Target: a putative quinol monooxygenase from Shewanella, possibly a single domain of it: MPKILLTGYIQFPQNTSDEDLACIRAELAIHSQLTLNEVGCIRFKVAQNIIDPLRFDVEETFIDKAAFECHQQRVKHSNWCKVSQSASRHYSTSEI

Starting nanobody, numbered sequentially along the chain: QVKLQESGGGLVQPGESLTLSCAVSVRLSDILVMGWYRQAPGKQREMVASIAREGYTYYLDSVKGRFTVSRDNTKNTVKLQMNSLKPEDTAIYYCNAVLEEGGPYKSYWGQGTQVTVSS

The predicted pose of the binder on its target:
Amino acid sequence: MPKILLTGYIQFPQNTSDEDLACIRAELAIHSQLTLNEVGCIRFKVAQNIIDPLRFDVEETFIDKAAFECHQQRVKHSNWCKVSQSASRHYSTSEI
Amino acid sequence: QVKLQESGGGLVQPGESLTLSCAVSVRLSDILVMGWYRQAPGKQREMVASIAREGYTYYLDSVKGRFTVSRDNTKNTVKLQMNSLKPEDTAIYYCNAVLEEGGPYKSYWGQGTQVTVSS
């Protein structure tokens, strides 16, 4: 089974307040902890962009498609999904 | 090398309290998030409580109001105060920390401490 690589970025709207952004960063930290502790997660990083604080650069690798889909199901019901629902997502997914 | 050491587990009666501590070998300010997971026999490991570097806390629904996660930057420890313990809280409790180390984030685990709530 091929590994799944997800790369890209998450873009928050320009009207996102500093208080909202602090909450987003805190929930992202929790989300990162949960993702890294999923059995099939090989690599994970979602980091605030140095130039644009409303952009978060994404790099994730999962051992197979089943692990990736399991991750997506957890995210659907997560606090991260709730606090980040205003963002647009710009991803590329590939098999490696 | 990041090292995590849990302490404070034990055997208690229902309704009693325990405090778990996790000592870390790095400054808490260098850790993105720390928290507590637990695993009961035959079950998957589940997140119980976490505290982000910014101070936000998160709890498993079944422990809200009974458990409190906190940190002491002076002592480089994260604590879990567990009140009103129930038999279903019986598990091995693990401390976990997530750091950025110049690349993908890395997760570190302690060895675990047993909490047993007798029925």

All structures, and all gains and losses described here, were computational estimates rather than measurements.

## Round 1: Tyr56 and Gly103

Binder Tyr56 in CDR2 was changed to Trp, and Gly103 in CDR3 to Asp. Tyr56 had rested against Cys23 and Ala26 on a target helix, while the Gly103 backbone hydrogen-bonded to target Lys45.

After these substitutions, the predicted affinity was much lower, and the starting design remained the parent. No reliable binding pose emerged. The larger ring may have fitted poorly, or the loop may have needed glycine's flexibility, but the two effects could not be separated.

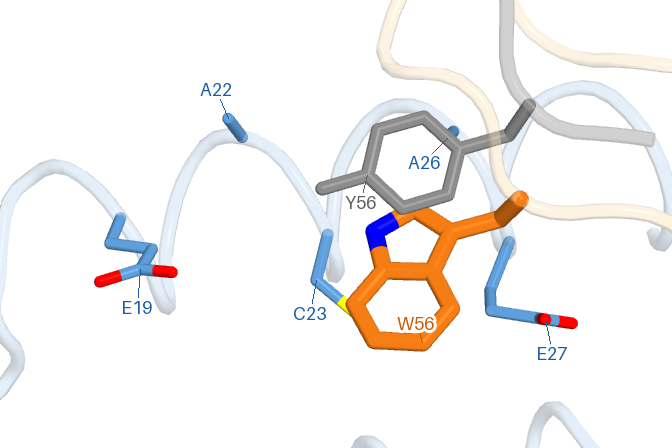
Tyr56 to Trp near target Cys23, Ala26 and Glu27, with the old side chain gray, the new one orange and target residues blue. Each close-up shows one of several predicted models, with close polar atoms joined by dashes; the description keeps to bonds found in a majority of the models.

## Round 2: Pro104 and Tyr105

In CDR3, Pro104 was changed to Phe and Tyr105 to Leu. Pro104 had touched target Arg43. Tyr105 had contacted target Ser32, Phe44 and Lys45 and hydrogen-bonded to the backbones of Phe44 and Val46.

The pair was predicted to be favorable for binding, and this variant became the parent. Phe104 spread across target Arg43, Lys45 and Glu59, whose long side chains can cradle a ring. Leu105 lay against target Leu36 and Phe44, keeping the backbone bond to Phe44 but losing the bond to Val46. Better nonpolar packing was a likely cause, though this round could not apportion the credit.

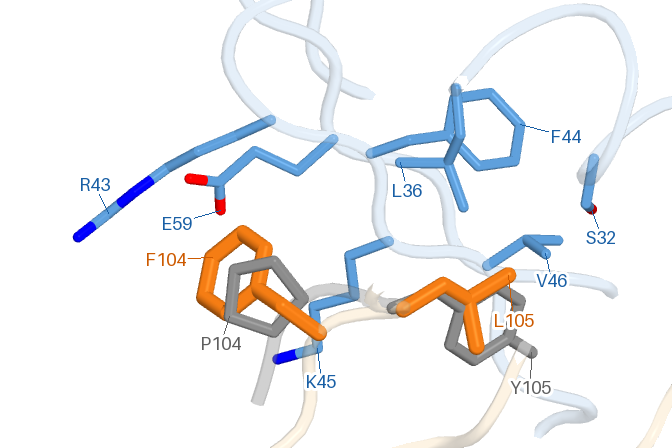
Pro104 to Phe and Tyr105 to Leu, with target Leu36, Arg43, Phe44, Lys45 and Glu59.

## Round 3: Ser50 and Ala52

In CDR2, Ser50 was changed to Gln and Ala52 to Leu. Ser50 had hydrogen-bonded to target Gln33, and Ala52 had only grazed target Ala26 and Ala29.

Following these substitutions, the modelled complex was far less stable, and the parent was kept. The nanobody sat differently, with Gln50 bonded to target Glu27 and Leu52 against target Ala22. One or both larger side chains probably could not fit the original arrangement.

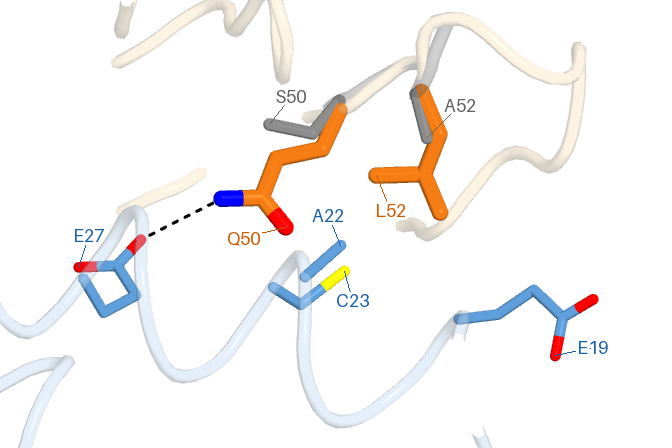
Ser50 to Gln and Ala52 to Leu near target Ala22 and Glu27, with the old binder laid onto the new pose.

## Round 4: Asn96

Asn96 in CDR3, which had hydrogen-bonded to both Gln33 and Asn37 of the target, was changed to Lys.

The verdict was a large predicted loss, so the parent stood. The variant had no dependable placement on the target. A short amide can both donate and accept hydrogen bonds, whereas lysine is longer, charged and only donates, so it probably could not bridge the two target amides.

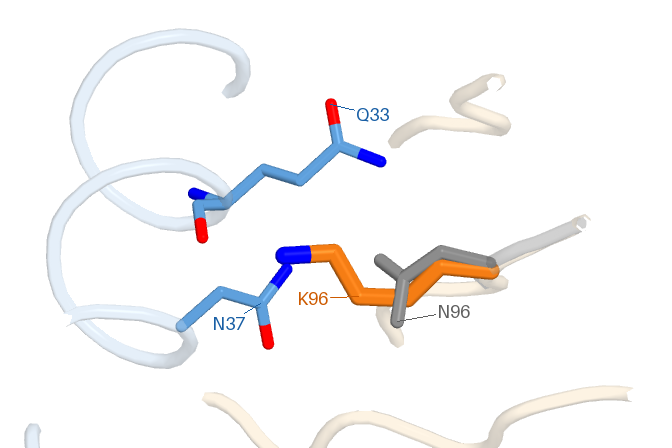
Asn96 to Lys beside target Gln33 and Asn37, with the variant laid onto the parent's pose.

## Round 5: Ser50 and Leu105

Ser50 was changed to Gln and Leu105 to Val. The serine had bonded to target Gln33; the leucine had contacted target Leu36 and Phe44 and paired with the Phe44 backbone.

Predicted affinity fell sharply, and neither substitution was kept. No convincing pose was found. Glutamine may have been too long and valine too short for their sites, but either could have caused the loss.

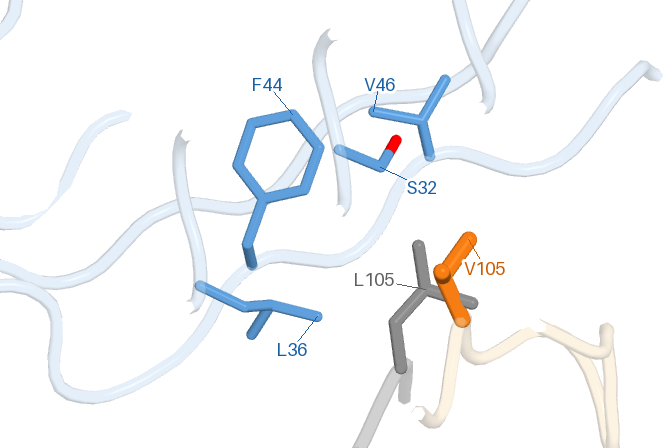
Leu105 to Val, with target Ser32, Leu36, Phe44 and Val46.

## Round 6: Lys106

Lys106 in CDR3, which had only brushed target Leu36, was changed to Leu.

The substitution was predicted to be strongly unfavorable for binding and was dropped. The binding pose became uncertain, which so light a contact did not explain. Lysine may have helped the loop hold its shape.

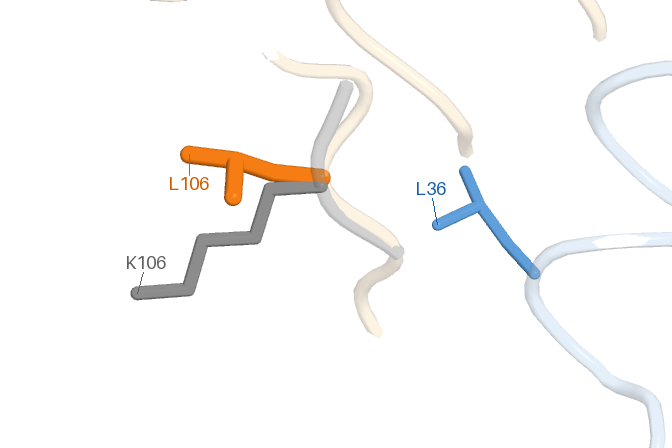
Lys106 to Leu near target Leu36, with the variant laid onto the parent's pose.

## Round 7: Ser50

Ser50, the CDR2 hydrogen-bond partner of target Gln33, was changed to Gly.

The modelled complex was much less stable, and the parent was retained. Gly50 made no lasting contact with the target, and binder Met47 lost its packing against Gln33, although binder Tyr56 picked up target Ala22. Since glycine could hardly crowd the site, the serine hydroxyl itself appeared to matter.

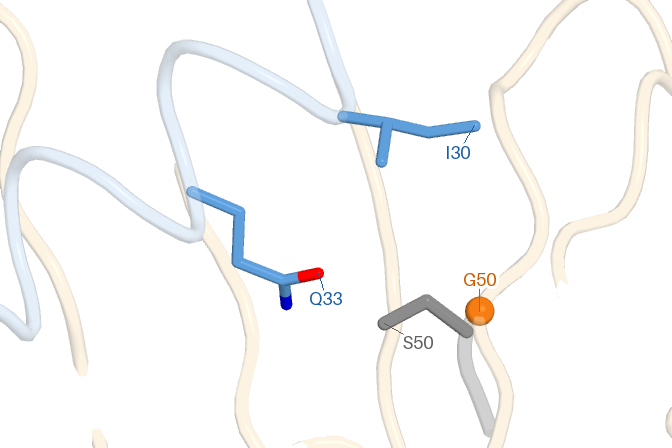
Ser50 to Gly, with target Ile30 and Gln33.

## Round 8: Leu105

Leu105 was changed to Arg. It had nestled against target Leu36 and Phe44, with a backbone hydrogen bond to the latter.

The verdict was a heavy predicted loss, leaving the parent unchanged. The variant could not be placed with confidence. A long, charged side chain was probably a poor match for this largely nonpolar spot between the target's helix and strand.

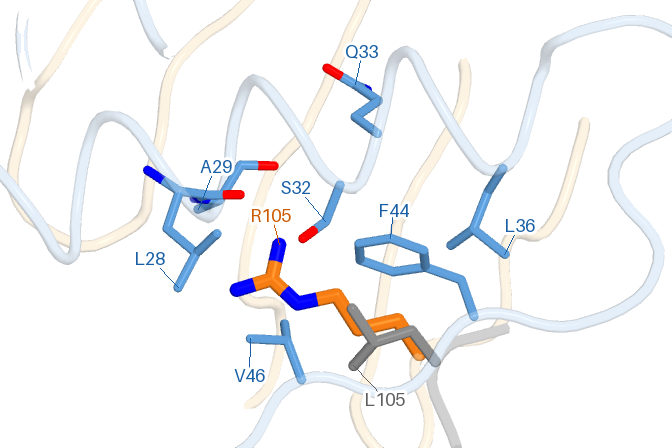
Leu105 to Arg near target Ser32, Leu36, Phe44 and Val46, with the variant laid onto the parent's pose.

## Round 9: Val33

Binder Val33 in CDR1, which had leaned on target Ala29 and Gln33, was changed to Pro.

After this substitution, the predicted affinity was higher, and the variant became the parent. Pro33 kept both contacts. Binder Tyr56 left target Cys23, gained packing against Glu27 and Ile30, and formed a hydrogen bond to Glu27. Proline's compact, rigid ring may have steadied CDR1 and let CDR2 settle better along the helix.

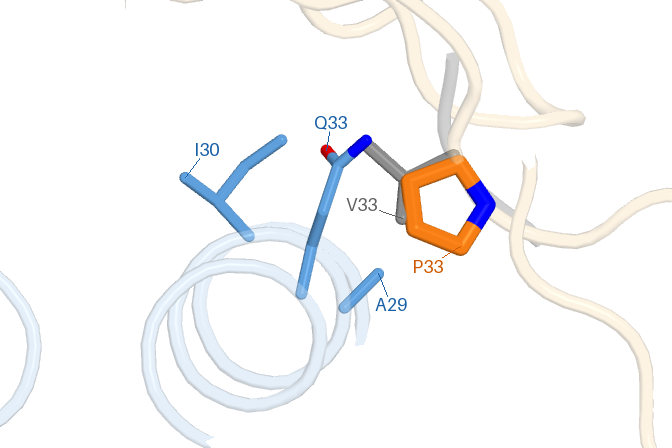
Val33 to Pro, with target Ala29, Ile30 and Gln33.

## Round 10: Met34

Binder Met34 in CDR1, in only marginal contact with target Gln33, was changed to Tyr.

This was predicted to be unfavorable for binding and was not carried forward. Tyr34 was just as marginal, so the contacts offered no explanation. This position usually points into a nanobody's core, where a larger ring might have disturbed the packing.

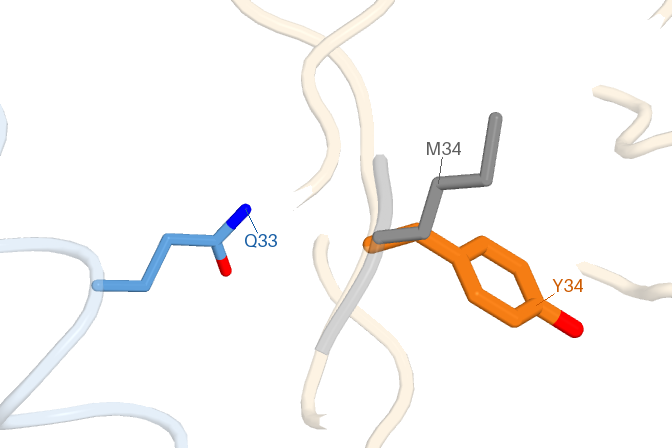
Met34 to Tyr near target Gln33.

## Round 11: Phe104

Phe104 in CDR3, which had covered target Arg43, Lys45 and Glu59, was changed to Gln.

Following the substitution, the modelled complex was far less stable, and Phe104 was kept. Gln104 reached only Arg43, as the original proline had. Although these target residues were charged, a broad ring across their side chains seemed to suit them better than a polar group. This suggested that Phe104 had contributed to the gain in round 2.

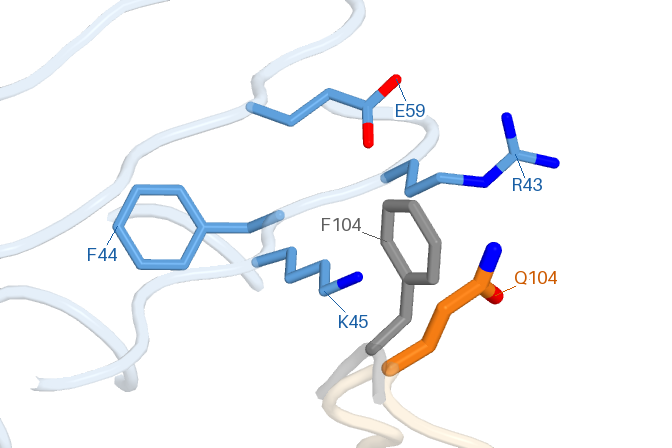
Phe104 to Gln, with target Arg43, Phe44, Lys45 and Glu59.

## Round 12: Leu105

Leu105 was changed to its isomer, Ile. In the current parent it had packed against target Phe44 and shared a backbone hydrogen bond with it.

The verdict was a large predicted loss, and leucine stayed. Ile105 touched target Leu36 and Val46 but lost both interactions with Phe44. Branching next to the backbone probably spoiled the pairing with the target strand, so matching size and hydrophobicity was not enough.

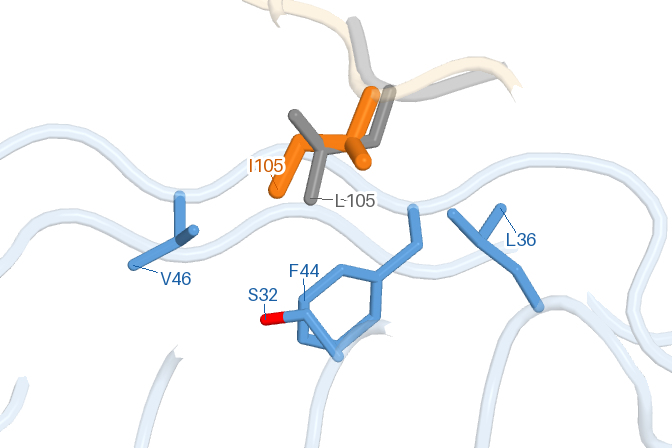
Leu105 to Ile, with target Ser32, Leu36, Phe44 and Val46.

## Round 13: Tyr58 and Leu105

Tyr58 in CDR2 was changed to Lys, and Leu105 to His. Tyr58 had lain against target Ile30, while Leu105 held target Phe44 through both side chain and backbone.

Predicted affinity was much lower after the pair, and the parent was kept. No trustworthy pose resulted. Both substitutions brought more polar groups to nonpolar partners, a plausible cost, though neither could be blamed individually.

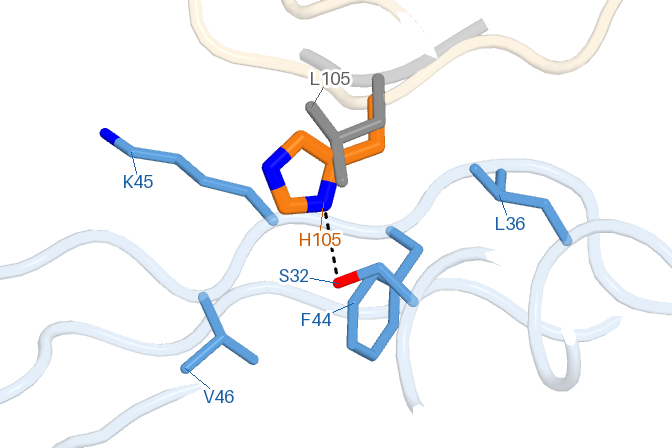
Leu105 to His, with target Ser32, Leu36, Phe44, Lys45 and Val46.

## Round 14: Arg53

Arg53 in CDR2, which had made no consistent contact with the target, was changed to Asn.

The substitution was predicted to be favorable for binding, and this variant became the parent. Asn53 also stayed clear of the target, so contacts did not account for the gain. An indirect effect on the shape or charge of CDR2 was possible.

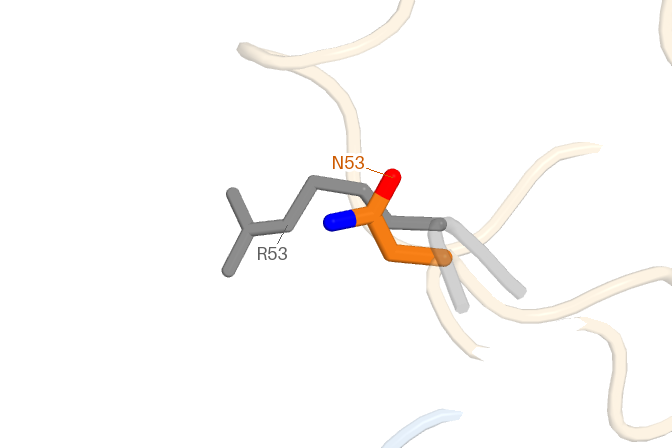
Arg53 to Asn, with no target residue close enough to be drawn.

## Round 15: Ser50 and Tyr58

In CDR2, Ser50 was changed to Phe and Tyr58 to Met. They had provided a hydrogen bond to target Gln33 and packing against target Ile30, respectively.

The modelled complex was much less stable, and both substitutions were discarded. The pose was left unresolved. Losing the serine hydroxyl could have been enough, as round 7 suggested, so little was learned about Met58.

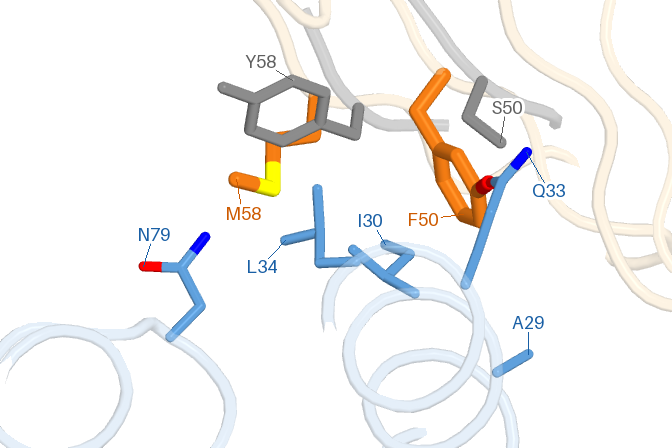
Ser50 to Phe and Tyr58 to Met, with target Ala29, Ile30, Gln33 and Leu34.

## Round 16: Tyr56

Tyr56 in CDR2 was changed to Glu. In this parent it had contacted target Cys23, Ala26 and Glu27 and hydrogen-bonded to Glu27.

The verdict was a predicted loss, and the parent stood. Glu56 kept only the Ala26 contact and brought its negative charge close to Glu27. Repulsion, together with the missing ring and hydrogen bond, probably accounted for the decline.

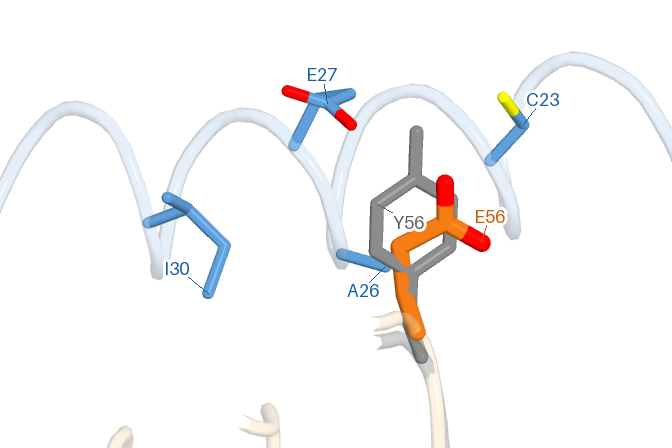
Tyr56 to Glu, with target Cys23, Ala26, Glu27 and Ile30.

## Round 17: Ser50

Ser50, still hydrogen-bonded to target Gln33, was changed to Ile.

After the substitution, the predicted affinity was far lower, and serine was retained. Ile50 packed against target Ile30, Gln33 and Leu34, but the hydrogen bond was gone and binder Met47 again lost Gln33. Extra nonpolar contact apparently could not replace a small, well-placed hydroxyl.

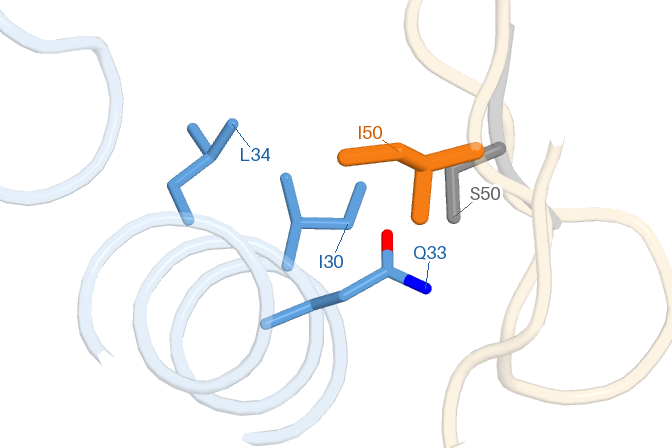
Ser50 to Ile, with target Ile30, Gln33 and Leu34.

## Round 18: Leu105

Leu105, with its packing and backbone bond to target Phe44, was changed to Asn.

This was predicted to be strongly unfavorable for binding and was not kept. Asn105 preserved the backbone bond but packed against target Leu36 instead of Phe44. Binder Ser107 lost Leu36, while binder Met47 gained target Ile30. The backbone bond alone seemed insufficient without a suitably shaped nonpolar side chain.

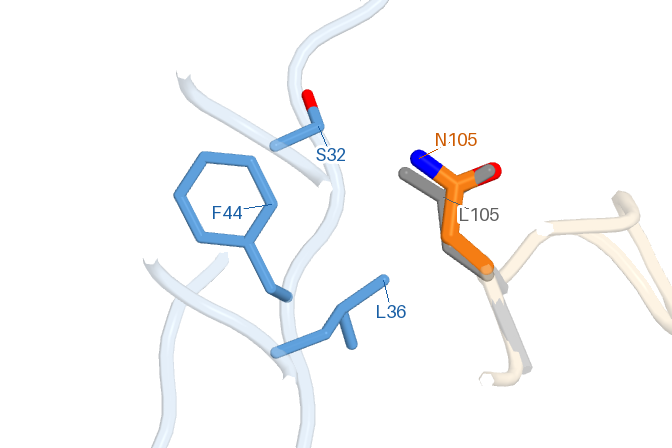
Leu105 to Asn, with target Ser32, Leu36 and Phe44.

## The best design

The round 14 variant was the best overall, carrying Val33 to Pro, Arg53 to Asn, Pro104 to Phe and Tyr105 to Leu. Its interface was modelled with confidence, and it was predicted to bind far better than the starting nanobody.

Final sequence: QVKLQESGGGLVQPGESLTLSCAVSVRLSDILPMGWYRQAPGKQREMVASIANEGYTYYLDSVKGRFTVSRDNTKNTVKLQMNSLKPEDTAIYYCNAVLEEGGFLKSYWGQGTQVTVSS

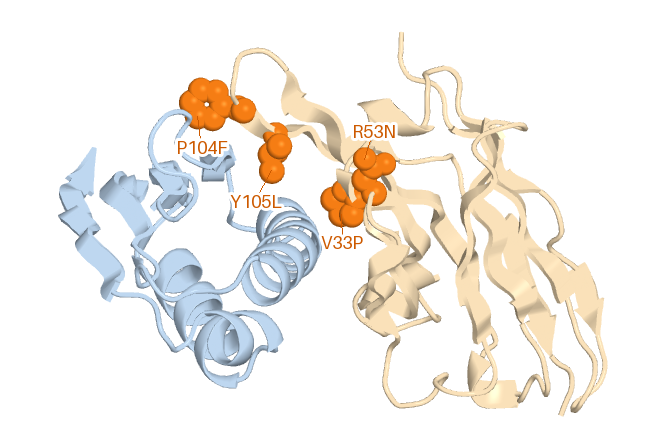
The final complex, with the target pale blue, the binder pale orange and side chains that differ from the start as orange spheres.

## What the predictions favored

At target Gln33 and Asn37, the predictions favored small polar partners: binder Ser50 bonded to Gln33, and Asn96 bridged both. Binder Tyr37 and Ser107 also bonded to Asn37, with Met47, Val98 and Trp109 packing nearby, though these five were never varied.

Along the same helical face, the favored binder had a compact Pro33 against target Ala29 and Gln33, and Tyr56 as a ring that could also donate a hydrogen bond to Glu27. Tyr58 covered target Ile30 but was never changed alone.

On the target's strands, the predictions favored a broad aromatic at binder position 104, across Arg43, Lys45 and Glu59. At 105 they favored leucine, which combined nonpolar packing on Phe44 with a bond to its backbone. Away from the main contacts, Met34, Asn53 and Lys106 were preferred for unclear reasons.

The predictions argued against removing or enlarging Ser50, putting lysine at 96, placing an acid at 56 beside target Glu27, giving up the ring at 104, and replacing Leu105 with a charged, polar or beta-branched residue.